Substitutions in a minibinder against a non-specific protein-tyrosine kinase

The target is a non-specific protein-tyrosine kinase from Bilateria, possibly a single domain of it.

Target sequence: MKMFPDSGWYFRKIKRIEAEKKLLLPENEHGAFLIRDSESRHNDYSLSVRDGDTVKHYRIRQLDEGGFFIARRTTFRTLQELVEHYSKDSDGLCVNLCKPCVQKSLFRCATPPFS

Starting binder sequence: QNFLSPEEFRKIALKMVIMVANGEGASPEERLKELERIAKNSSRMRRIYESVKKEFKGGSSKILFEALKKVLEENGFKFNPKQYDIQ

All structures and binding outcomes described here are computed predictions rather than measurements.

The first design carries L14A in helix 1 of the binder, where the leucine packs against target R73 and G92. The takeaway is that predicted binding holds steady, and the starting design remains the running best. Alanine only grazes those residues, and binder N22 shifts its contacts from target I70 toward Y58 and R59. The leucine's packing therefore appears dispensable.

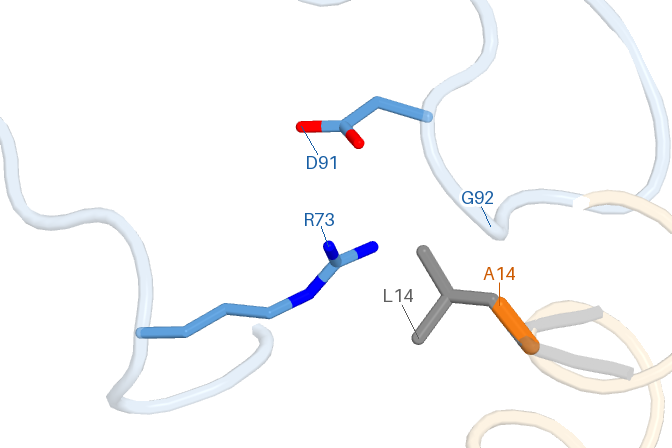
L14A near target R73, D91 and G92, with the old side chain in gray, the new one in orange and target residues in blue. Dashes in these pictures mark polar contacts in a single prediction; only those that persist from model to model count as bonds in the text.

L14N replaces the same leucine, beside target R73 and G92, with a polar amide. Relative to the running best, the predicted association weakens. Asparagine makes little contact, and binder Y84 loses its packing on target A71 and R73. Since alanine is tolerated, the cost probably comes from polarity or the disturbance of Y84 rather than from lost bulk.

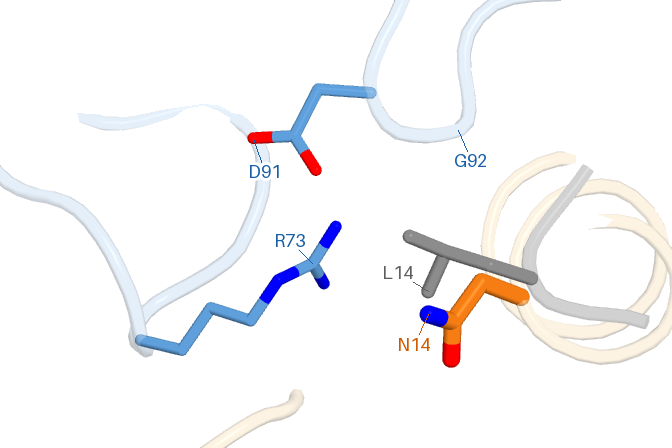
L14N with target R73, D91 and G92.

N22S alters a helix 1 asparagine that forms a backbone-to-backbone hydrogen bond with target R59, bonds to the backbone of target I70 and packs on I70 and A71. The resulting binder is predicted to grip the target far more firmly and becomes the running best. Serine keeps the hydrogen bonds and the I70 packing, giving up only A71. With no contact added, the likely explanation is that a smaller polar group fits more easily against the target backbone.

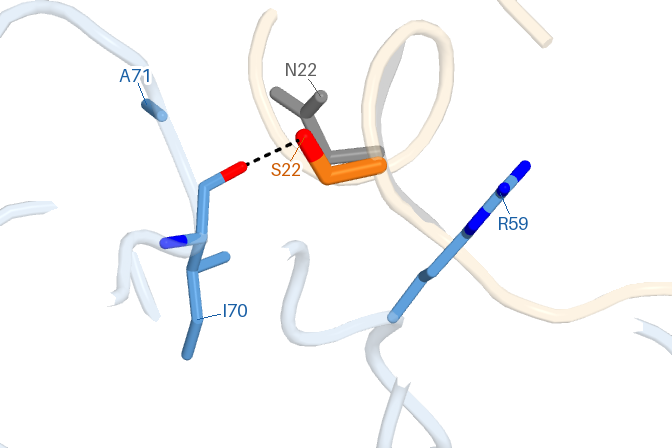
N22S with target R59, I70 and A71.

A21D changes the adjacent helix 1 alanine, which has no steady contact with the target. This design scores as a weaker predicted binder than the running best. D21 gains a hydrogen bond to target R61 involving the backbone, while binder D85 stops packing on target F69. A larger, charged residue here may unsettle the nearby interface by more than the new bond repays.

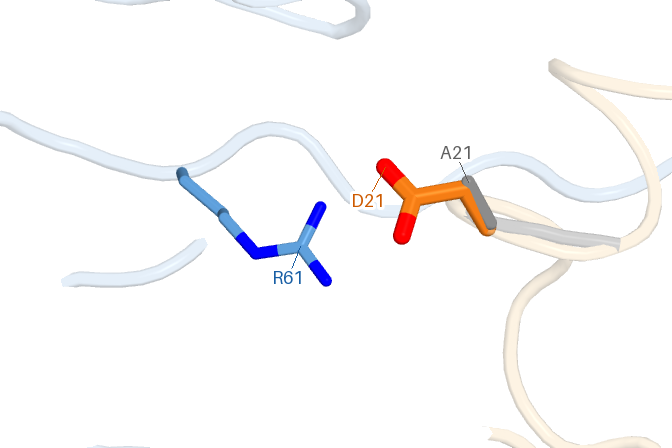
A21D with target R61.

A21K puts a long, positive side chain in place of the same noncontacting alanine. Here the result is a sharp deterioration in predicted binding. No reliable bound arrangement emerges, so contacts cannot explain the loss. With both charges disfavored, the position may simply suit a small, neutral residue.

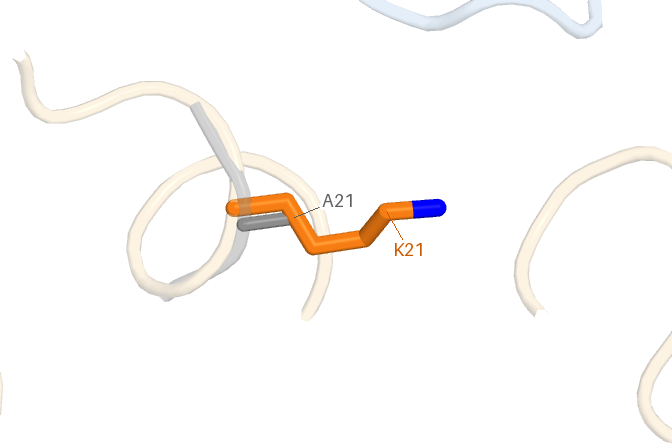
A21K laid onto the earlier design's pose, with no target residue close enough to be drawn.

L14Y introduces an aromatic ring where the binder's leucine meets target R73 and G92. Against the running best, the modelled association is much weaker. Tyrosine hydrogen bonds to R73 and extends its packing to target D91, but binder K15, S22 and Y84 lose their packing on target C94, I70 and A71, respectively. The bulky, polar ring seems to make its own contacts at its neighbors' expense.

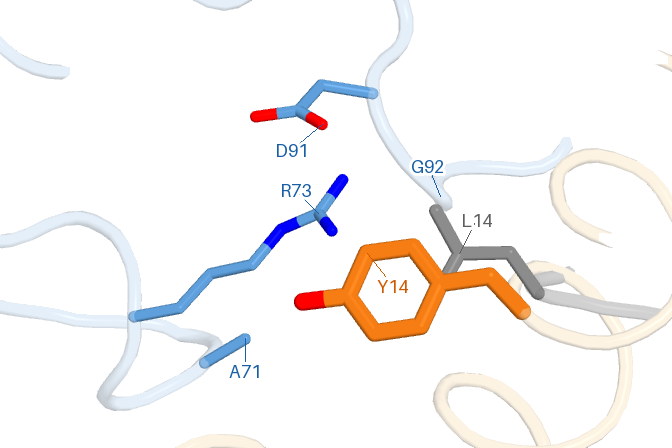
L14Y with target A71, R73, D91 and G92.

E24F replaces a glutamate in the loop after helix 1. That residue forms a salt bridge with target R36, makes hydrogen bonds through its backbone to target R16 and H57, and packs on target S46, H57 and Y58. The variant is expected to hold the target far less firmly than the running best. Its placement on the target is uncertain, but phenylalanine cannot pair with R36 and is probably ill suited to this polar, positive site.

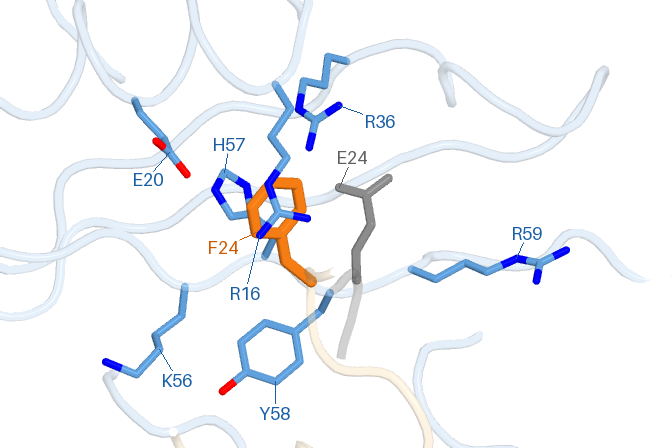
E24F laid onto the earlier design's pose, with target R16, E20, R36, K56, H57, Y58 and R59.

E24R reverses the charge of the same glutamate, the partner of target R36. The prediction is far worse than for the running best, again without a dependable bound structure. Arginine would bring positive charge close to target R16 and R36. Together with E24F, this suggests that the site needs an acidic group and that a long polar side chain is not enough.

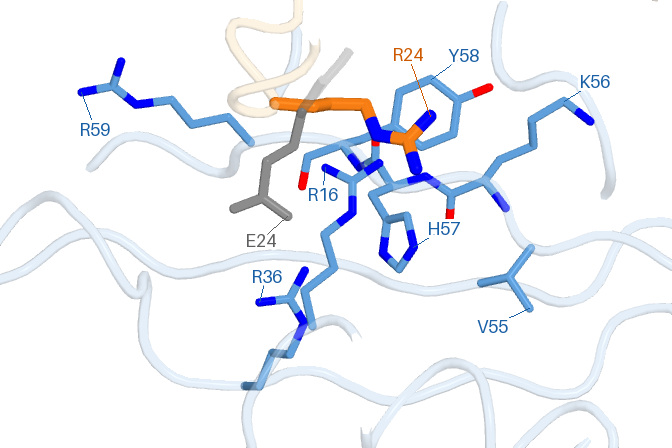
E24R laid onto the earlier design's pose, with target R16, R36, V55, K56, H57, Y58 and R59.

K15Y changes a helix 1 lysine that lies against target G92 and C94. The upshot is that predicted binding deteriorates. Tyrosine retains that packing and adds target L93, so the contacts do not account for the decline. A flexible chain may suit this target loop better than a rigid ring.

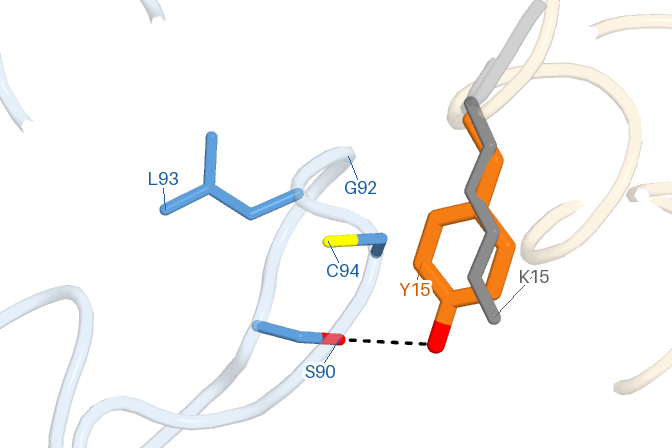
K15Y with target S90, G92, L93 and C94.

Y84D acts on the binder's C-terminal loop, where the tyrosine packs on target A71 and R73. Compared with the running best, it weakens the computed association. Aspartate forms a salt bridge with R73, and binder Q87 gains a hydrogen bond to target R72. However, the ring's packing disappears, binder Q83 loses its backbone pairing with R72, and binder D85 leaves target F69. The tyrosine probably seats this loop in a way that a charge pair cannot.

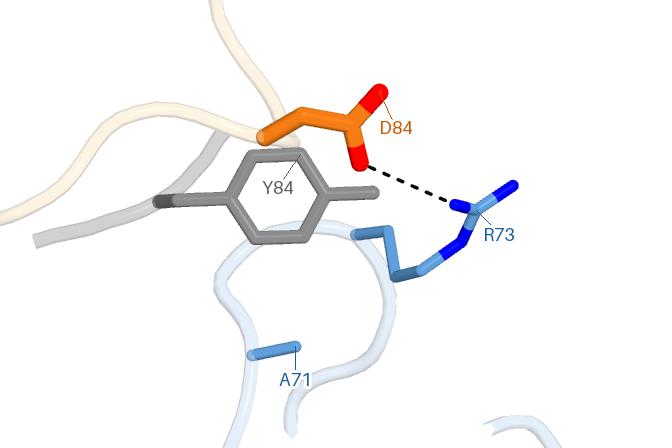
Y84D with target A71 and R73.

Q87R replaces the binder's terminal glutamine, which only brushes target R59. This yields a binder predicted to grip about as firmly as the running best, and the substitution is not carried forward. The arginine lies near the like charge of target R61 at no evident cost, perhaps because the chain end is mobile and exposed.

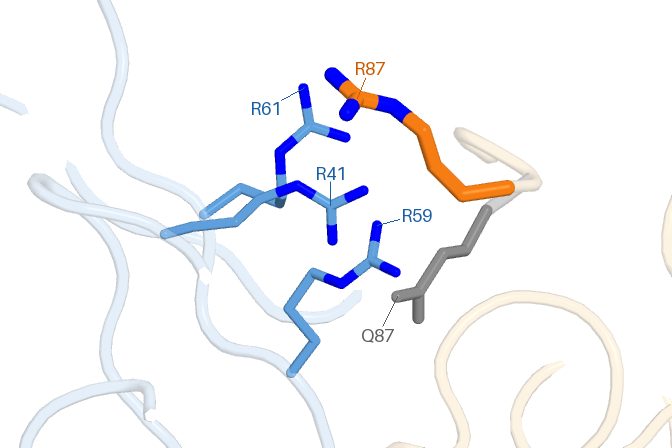
Q87R with target R41, R59 and R61.

L14H places an imidazole ring where the binder's leucine packs on target R73 and G92. Predicted binding comes out worse than in the running best. Histidine keeps that packing, adds target D91, and hydrogen bonds to R73 and D91, including the D91 backbone. These richer contacts do not explain the decline. Across alanine, asparagine, tyrosine and histidine, only the nonpolar replacement is tolerated, suggesting that polar groups here do not recover the cost of shedding water.

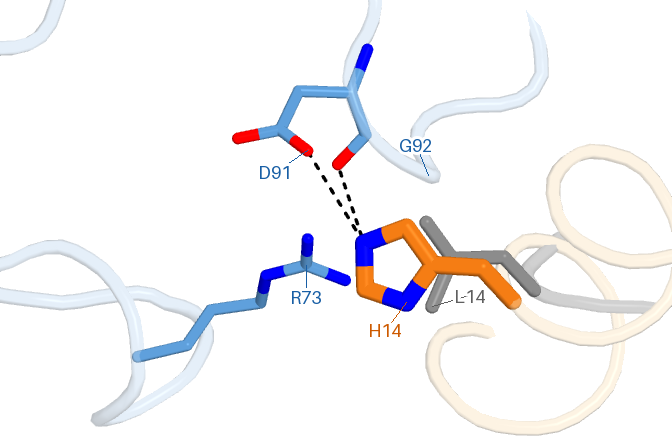
L14H with target R73, D91 and G92.

S22D changes the binder serine that hydrogen bonds to the backbones of target R59 and I70 and packs on I70. The conclusion for this design is a large drop in predicted binding. Aspartate keeps the R59 pairing and the packing but loses the bond to I70. Farther away, binder E24 loses its bond to target R16, Q83 its pairing with target R72, and D85 its contact with target F69. A larger, charged side chain that cannot donate a hydrogen bond probably fits poorly here.

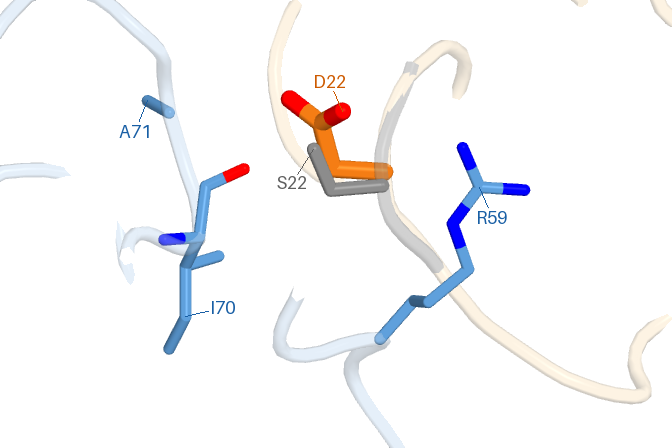
S22D with target R59, I70 and A71.

E34G removes the side chain of a helix 2 glutamate that packs on target K56 and forms a salt bridge with it. Relative to the running best, the predicted association weakens greatly. Glycine makes no lasting contact with the target. The lost charge pair is a likely cause, although glycine may also destabilize the helix, and this design cannot separate the two effects.

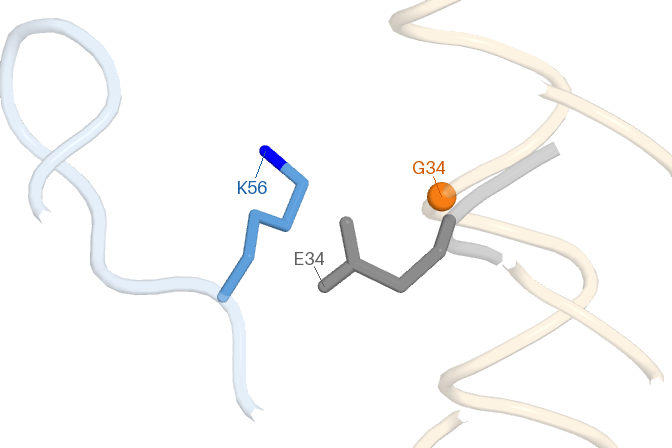
E34G with target K56.

Y84W enlarges the binder's aromatic residue that rests on target A71 and R73. The resulting design is expected to grip less firmly than the running best. Tryptophan finds no steady contact, binder Q83 loses its backbone bonds to target R72 and R73, and binder D85 again leaves target F69. As with Y84D, the loop appears to depend on the particular fit of tyrosine.

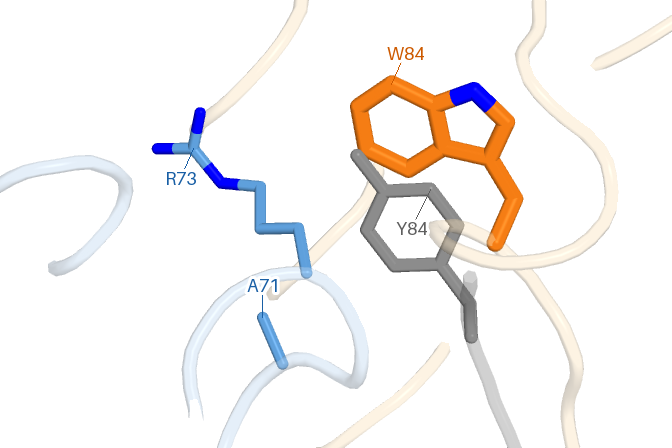
Y84W with target A71 and R73.

S22W puts a bulky ring in place of the binder serine bonded to the backbones of target R59 and I70. The computed binding is far worse than that of the running best. Tryptophan preserves the hydrogen bonds and packs on target I70 and A71, but binder Y84 loses A71 and binder D85 loses target F69. The ring likely crowds out the C-terminal loop, consistent with serine outperforming every larger residue tried here.

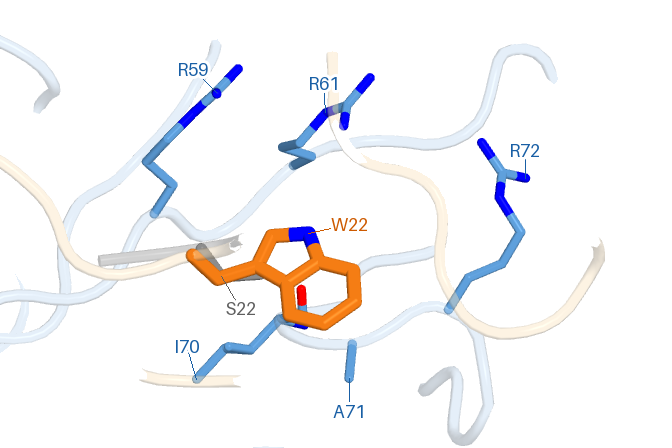
S22W with target R59, R61, I70, A71 and R72.

G23S changes the binder's loop glycine between S22 and E24, which has only marginal contact with target H57. The takeaway is that predicted binding improves, and this design becomes the running best. Serine also makes only slight contact with H57, so its own contacts do not explain the gain. It may restrict the loop's flexibility and help position its neighbors.

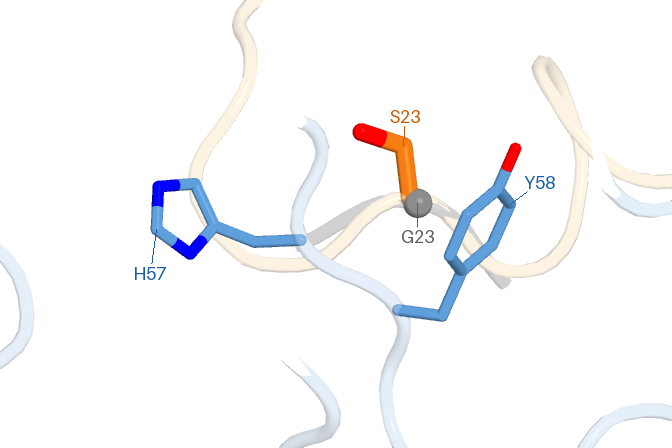
G23S with target H57 and Y58.

The best design overall is N22S+G23S. It is predicted to bind far better than the starting design, and its interface is modelled with confidence.

Final binder sequence: QNFLSPEEFRKIALKMVIMVASSEGASPEERLKELERIAKNSSRMRRIYESVKKEFKGGSSKILFEALKKVLEENGFKFNPKQYDIQ

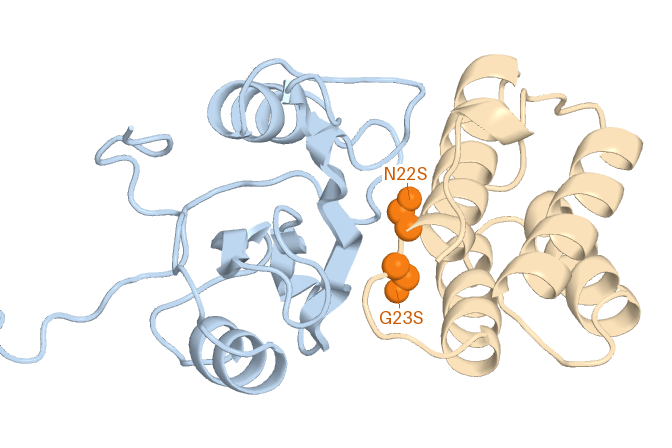
The final complex, with the target in pale blue, the binder in pale orange and the side chains that differ from the start as orange spheres.

The predictions favor a binder anchored by its segment from 22 to 24. Position 22 is best served by a small, neutral hydrogen bond donor against the backbones of target R59 and I70, and position 23 by serine over glycine. Position 24 calls for glutamate, which in the final model forms salt bridges with both target R16 and R36. Glutamate is also favored at binder position 34, opposite target K56.

Around this core, the predictions favor tyrosine at binder position 84 on target A71 and R73, which appears to support the backbone pairing of binder Q83 with target R72 and R73. They also favor leucine or alanine at 14, lysine over tyrosine at 15 and alanine at 21, while 87 accepts glutamine or arginine. Binder I18, M19 and I38 supply nonpolar packing around target Y58, A71 and C94, but their importance is untested.

The changes to avoid, on these predictions, are polar or bulky residues at 14, charge at 21, charge or bulk at 22, and loss of E24, E34 or Y84. An added hydrogen bond or salt bridge is a poor guide on its own, since several designs gain one while losing neighboring contacts and are predicted to bind more weakly.